The starting design is a nanobody of 118 residues that sits side-on against a DUF2914 domain-containing protein from Alteromonadaceae, using its framework as well as its three CDRs. All structures and binding effects described here are computed predictions, not experimental measurements.

Target: MRDLFKFIVNSVFIYTLLSLQLAHADIARSQLTSAIEAREPTDDLTDFVQGKAGEITTVYFFNHVTKMNGQTVVHKWFLNGEEKAVVQLPIGSDNWRTYSSKRLNSVLQGQWEVQVWVNNEQRQAHRFTFEIRD

Starting nanobody: QVKLEESGGGLVQAGGSLRLSCAASGSTIGRNDVGWFRQAPGKEREFVADINSGGSEIYYADSVKGRFTIYRDNYKNTVYLQMNSLKPEDTAVYYCNAGQETDTGEYWGQGTQVTVSS

Numbering runs sequentially along each chain, without an antibody scheme. The binder's framework residues Phe37 and Arg45 meet the target loop spanning Gly54 to Ile56, while Phe47 lies on target Asn105 and Val107. Binder Asp33, Asp50 and Asn97 converge on target Arg103, on a strand, and CDR3 reaches target Ala35 and Tyr60. Every change is made in the binder and judged against the incumbent, the best design so far.

The run begins with p.Asp50Tyr/p.Tyr59Ile/p.Thr102Leu. In CDR2, Asp50 forms a salt bridge with target Arg103 and Tyr59 rests on target Val107 and Leu108; Thr102 in CDR3 grazes target Tyr99. The variant comes out behind in the prediction. It has no reliable placement, and the missing charge pair is one plausible cause.

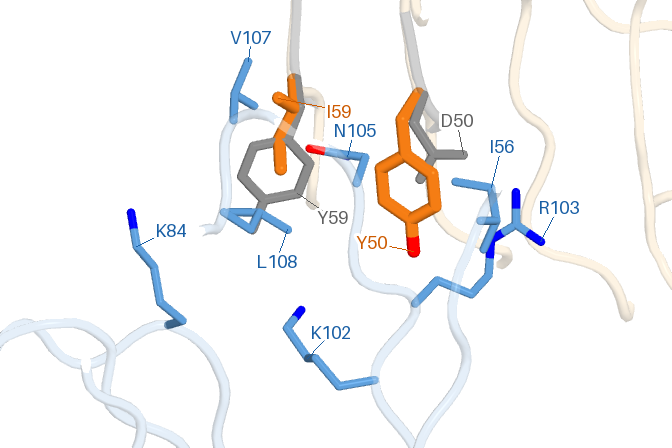
Changes p.Tyr59Ile/p.Asp50Tyr overlaid on the incumbent's pose near target Arg103, Val107 and Leu108, with old side chains gray, new ones orange and target residues blue. The close-ups each come from a single predicted structure, whose polar contacts are dashed; some don't hold up in repeat predictions, and the text doesn't count them.

Next, p.Asp103Pro/p.Thr104Ser alters CDR3, where Asp103 hydrogen-bonds through its backbone to target Tyr60 and Thr104 leans on target Ala35. The modelled interaction gets much stronger, and this becomes the incumbent. Pro103 makes no lasting contact, but Ser104 lies against target Ala35 and Tyr60 and hydrogen-bonds to the Ile36 backbone. Proline may stiffen the loop while the smaller serine settles closer, though their contributions cannot be separated.

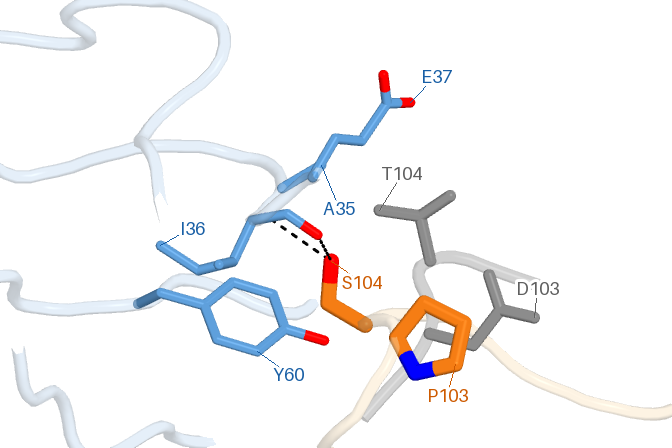
Changes p.Thr104Ser/p.Asp103Pro beside target Ala35, Ile36 and Tyr60.

With p.Val34Ile/p.Asp50Val/p.Tyr59Gln, the Asp50 salt bridge and Tyr59 packing are again involved, along with CDR1's Val34, which skims target Arg103. Predicted affinity is far lower. The complex is poorly defined, perhaps because valine cannot balance the arginine's charge and glutamine covers the nonpolar patch poorly.

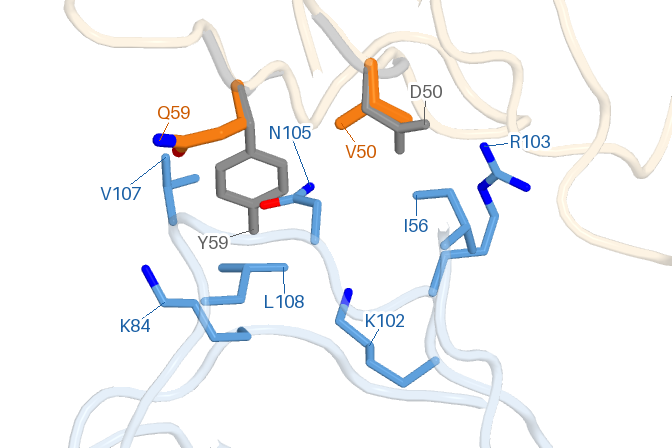
Changes p.Tyr59Gln/p.Asp50Val overlaid on the incumbent's pose near target Arg103, Val107 and Leu108.

In p.Gly99Asp/p.Glu106Leu, both original CDR3 residues brush target Arg103, and Glu106 also grazes target Ile56. The pair is predicted to boost binding and is carried forward. Asp99 packs against the arginine and forms a salt bridge, while Leu106 remains peripheral. The added charge pair may outweigh what is lost elsewhere: a backbone hydrogen bond from Arg45 to target Gly54, Tyr59's contact with target Val107, and Ser104's bond to target Ile36.

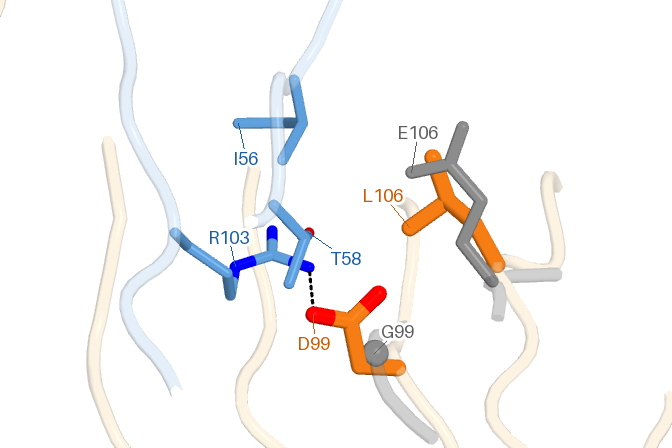
Changes p.Gly99Asp/p.Glu106Leu beside target Ile56, Thr58 and Arg103.

The variant p.Asp50Asn/p.Asp99Leu/p.Ser104Lys replaces two salt-bridge partners of target Arg103 and the serine lying on target Tyr60. It falls far behind in the prediction, with no dependable binding mode. Removing two acids and adding a lysine probably suits this basic surface badly.

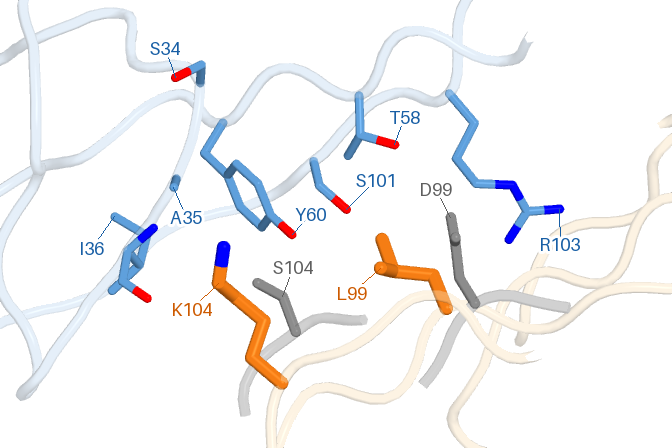
Changes p.Asp99Leu/p.Ser104Lys near target Tyr60 and Arg103.

The changes p.Gly35Trp/p.Ala98Gln enlarge two small residues, in CDR1 and CDR3, that only skim target Arg103. The modelled interaction weakens sharply. No clear arrangement emerges; the extra bulk may crowd the arginine or disturb the nanobody itself.

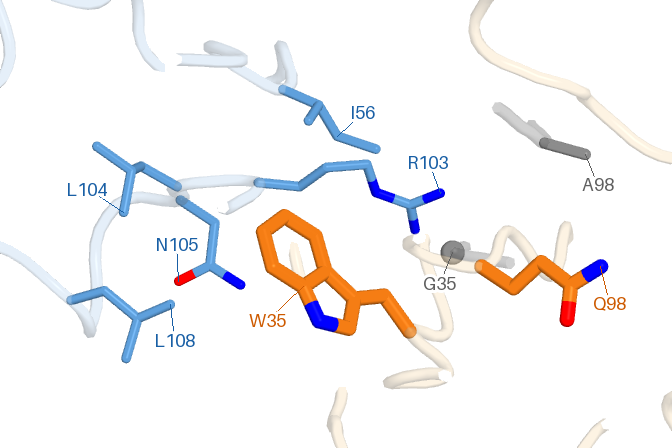
Changes p.Gly35Trp/p.Ala98Gln near target Ile56 and Arg103.

Then p.Tyr59Phe/p.Asp99Glu removes the hydroxyl from the ring on target Leu108 and lengthens an acid paired with target Arg103. This is predicted to diminish binding greatly. The placement becomes uncertain, so contacts cannot explain why two conservative changes cost so much.

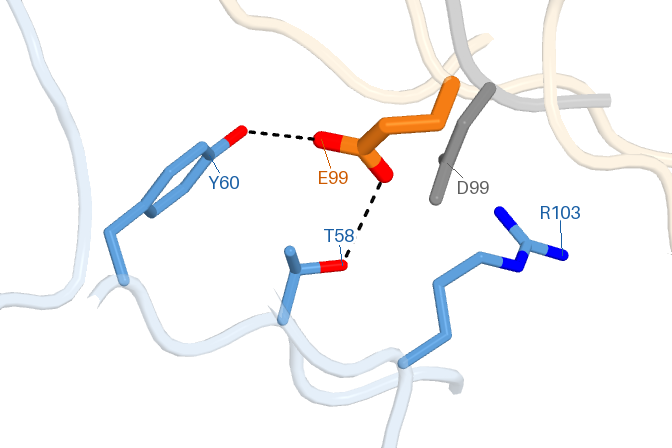
Change p.Asp99Glu near target Thr58, Tyr60 and Arg103.

In p.Val34Thr/p.Asp99Gly/p.Leu106Gln, the Asp99 salt bridge is given up, while Val34 and Leu106 make only glancing contacts with target Arg103 and, for the leucine, Ile56. Predicted affinity is higher, making this the incumbent. Thr34 and Gly99 hardly engage the arginine, but Gln106 lies along target Ile56 and hydrogen-bonds to its backbone. An amide can offer that bond where leucine cannot, which may explain the gain. The acid at 99 is evidently dispensable in this combination.

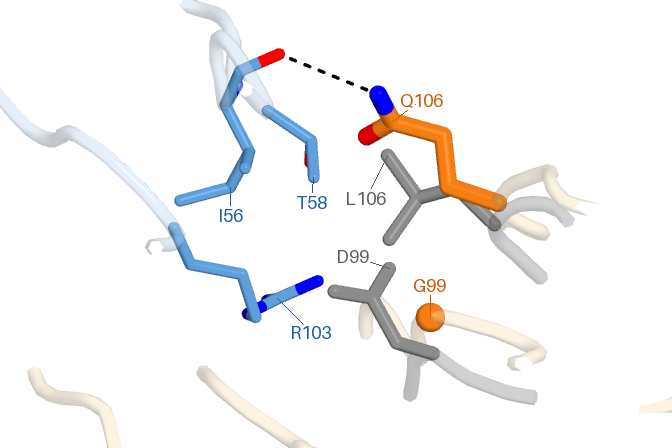
Changes p.Leu106Gln/p.Asp99Gly beside target Ile56, Thr58 and Arg103.

The pair p.Ser104Gly/p.Gln106Glu alters the residues resting on target Tyr60 and Ile56. In the prediction it comes out well behind. Both replacements keep only faint contact. Glycine has no side chain to pack, and charged glutamate cannot donate a hydrogen bond to a backbone carbonyl, so both contacts probably loosen together.

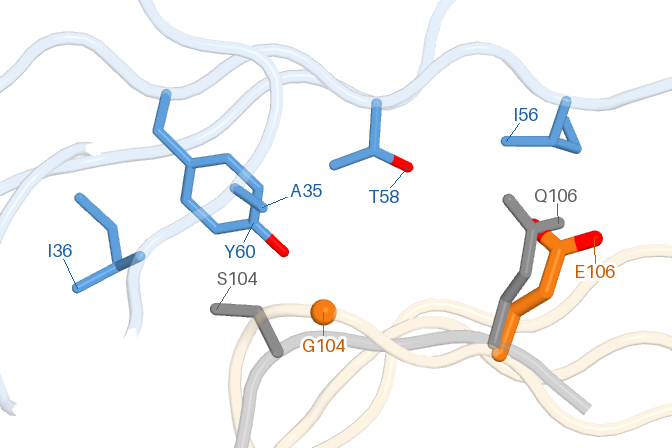
Changes p.Ser104Gly/p.Gln106Glu near target Ile36, Ile56 and Tyr60.

With p.Glu57Asp/p.Ser104Ala, the CDR2 acid paired with target Lys102 is shortened and the serine on target Tyr60 loses its hydroxyl. The modelled interaction gets weaker. Asp57 keeps the salt bridge, whereas Ala104 scarcely reaches the tyrosine, making position 104 the likelier cause.

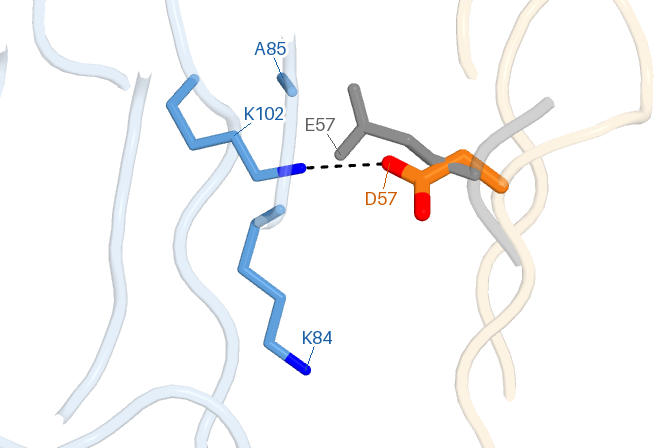
Change p.Glu57Asp near target Lys84, Ala85 and Lys102.

The variant p.Glu57Arg/p.Asn97Phe changes that same partner of target Lys102, plus the CDR3 asparagine that hydrogen-bonds to target Arg103. Predicted affinity is much lower, and no convincing complex forms. Arginine would be expected to repel the lysine, and phenylalanine cannot replace the hydrogen bond.

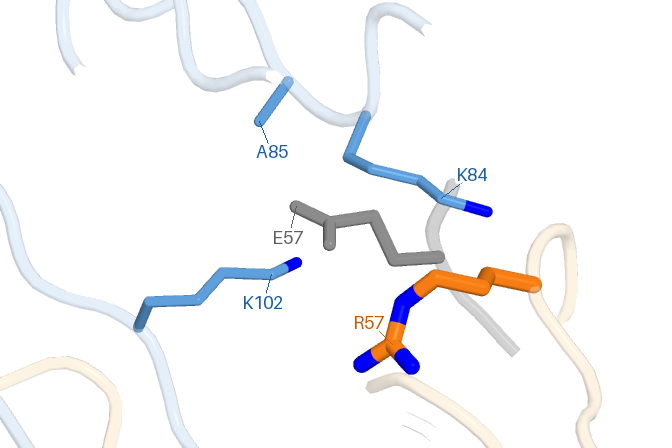
Change p.Glu57Arg near target Lys84, Ala85 and Lys102.

Next comes p.Tyr59Phe/p.Gly99Tyr. Tyr59 once more covers both target Val107 and Leu108, and Gly99 sits at the edge of target Arg103. The combination is predicted to diminish binding severely. With the pose unresolved, either the lost hydroxyl or the new ring at 99 could be responsible.

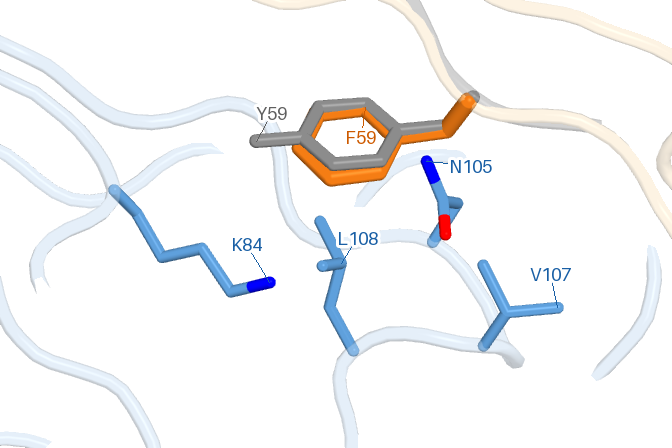
Change p.Tyr59Phe near target Lys84, Val107 and Leu108.

In p.Glu57Asp/p.Ser104Trp, the starting contacts are the salt bridge to target Lys102 and the packing against target Tyr60. The modelled interaction becomes much weaker. The salt bridge survives, but Trp104 rests on target Ala35 instead of Tyr60. Together with the glycine and alanine variants, this suggests a site that prefers a small polar side chain.

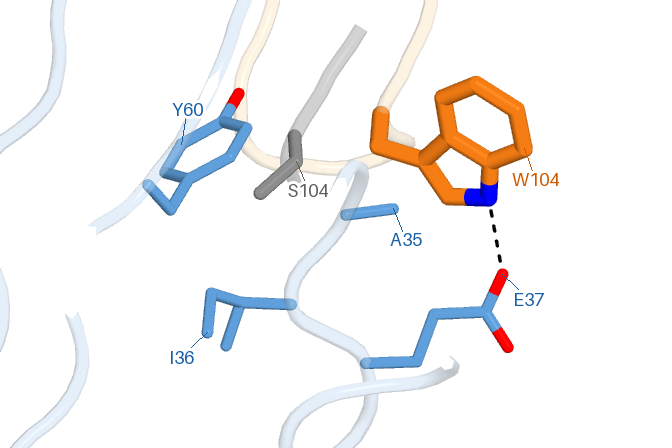
Change p.Ser104Trp near target Ala35, Ile36 and Tyr60.

The changes p.Asp33Tyr/p.Gly35Tyr/p.Tyr59Phe replace CDR1's Asp33, now simply packed against target Arg103, the glycine that skims it, and the tyrosine on target Val107 and Leu108. The prediction puts this variant far behind, without a trustworthy pose. Two new rings may overcrowd the arginine. Phe59 is also suspect, since it recurs in variants that lose heavily, but it never appears alone.

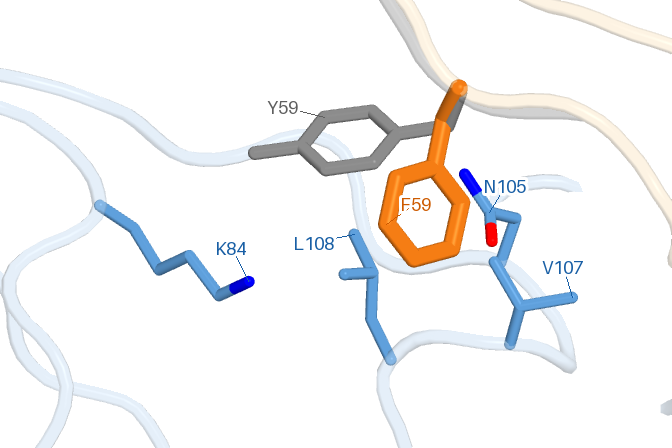
Change p.Tyr59Phe overlaid on the incumbent's pose near target Val107 and Leu108.

With p.Glu57Asp/p.Gly99Gln, the acid facing target Lys102 is shortened and the glycine beside target Arg103 gains a side chain. Predicted affinity is essentially unchanged, so the incumbent stays. Asp57 holds its salt bridge, Gln99 hydrogen-bonds to target Thr58, Tyr60 and Arg103, and binder Tyr59 gains a bond to target Lys102. These bonds may merely repay the cost of displacing water, or offset a penalty from the shorter acid.

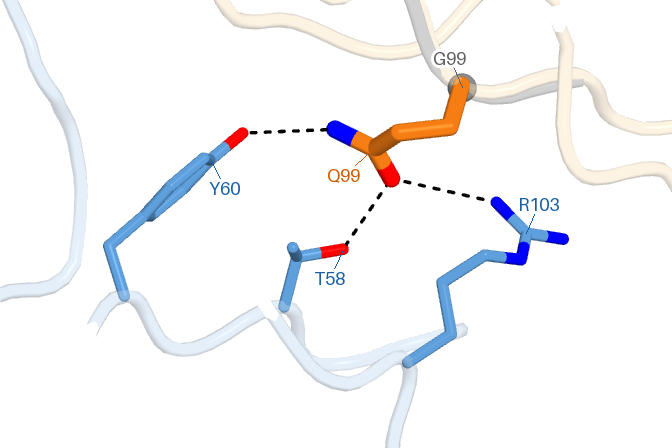
Change p.Gly99Gln beside target Thr58, Tyr60 and Arg103.

The variant p.Gly35Met/p.Asp50Leu/p.Tyr59Asp alters the glycine and the salt-bridging acid at target Arg103, and the ring on target Val107 and Leu108. Affinity is predicted to be far lower. No placement is reliable, plausibly because nonpolar groups would now face a charge while a charge faces a nonpolar patch.

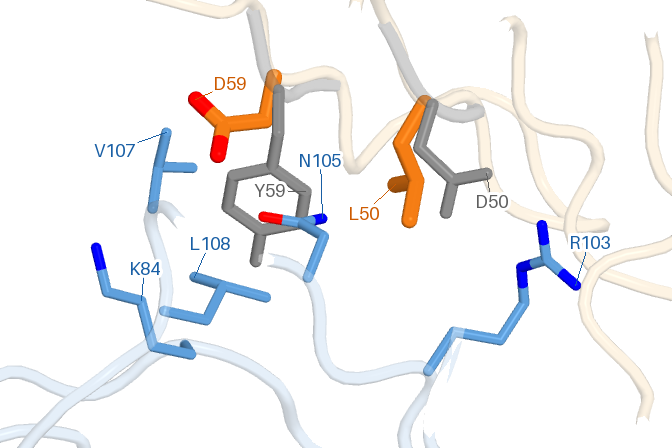
Changes p.Tyr59Asp/p.Asp50Leu overlaid on the incumbent's pose near target Arg103, Val107 and Leu108.

In p.Tyr59Arg/p.Thr102Asp/p.Ser104Asn, the original residues pack against target Val107 and Leu108, graze target Tyr99 and rest on target Tyr60, respectively. The modelled interaction is greatly weakened and its geometry uncertain. Arginine at 59 would bring positive charge near target Lys84 and Lys102, although the other changes may share the blame.

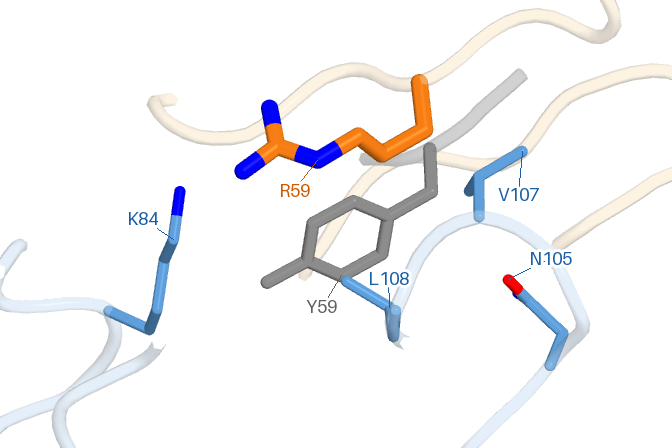
Change p.Tyr59Arg near target Lys84, Val107 and Leu108.

The pair p.Asn97Trp/p.Gly105Phe replaces the asparagine bonded to target Arg103 and a CDR3 glycine with no stable target contact. It comes out far behind in the prediction. Trp97 packs against target Ile56 and Arg103, while Phe105 finds no partner. Binder Asp33, Arg45 and Asp50 gain polar contacts, but the hydrogen bonds from position 97 to target Arg103 and from Gln106 to target Ile56 disappear. The indole may be displacing the glutamine.

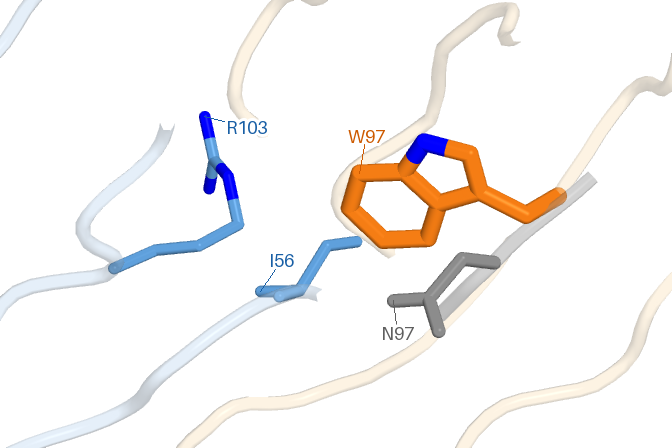
Change p.Asn97Trp beside target Ile56 and Arg103.

The best design overall therefore carries p.Val34Thr/p.Asp103Pro/p.Thr104Ser/p.Glu106Gln. Its interface is confidently modelled, and it comes out far ahead of the start in the prediction.

Final nanobody: QVKLEESGGGLVQAGGSLRLSCAASGSTIGRNDTGWFRQAPGKEREFVADINSGGSEIYYADSVKGRFTIYRDNYKNTVYLQMNSLKPEDTAVYYCNAGQETPSGQYWGQGTQVTVSS

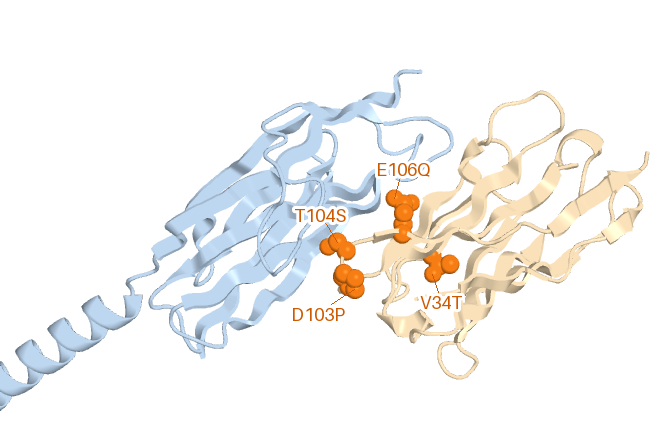
The whole final complex, with the target pale blue, the binder pale orange and side chains that differ from the start as orange spheres.

Against this target, the predictions favor acidic and polar partners for the basic strand: binder Asp50, Asn97 and Asp33 around target Arg103, and an acid at 57 for target Lys102. They favor Tyr59 over target Val107 and Leu108, alongside the unvaried framework contacts of Phe37, Arg45 and Phe47. In CDR3, they favor Pro103 with a small polar Ser104 against target Tyr60, and an amide at 106 for the target Ile56 backbone. Position 99 accommodates glycine, aspartate or glutamine in the models.

The predictions disfavor variants that neutralize Asp50, replace Tyr59 or Ser104, add bulk at 35 or 97, or bring positive charge toward the basic strand. Because every variant combines changes, these preferences are inferences from the pattern and do not isolate the effect of any one residue.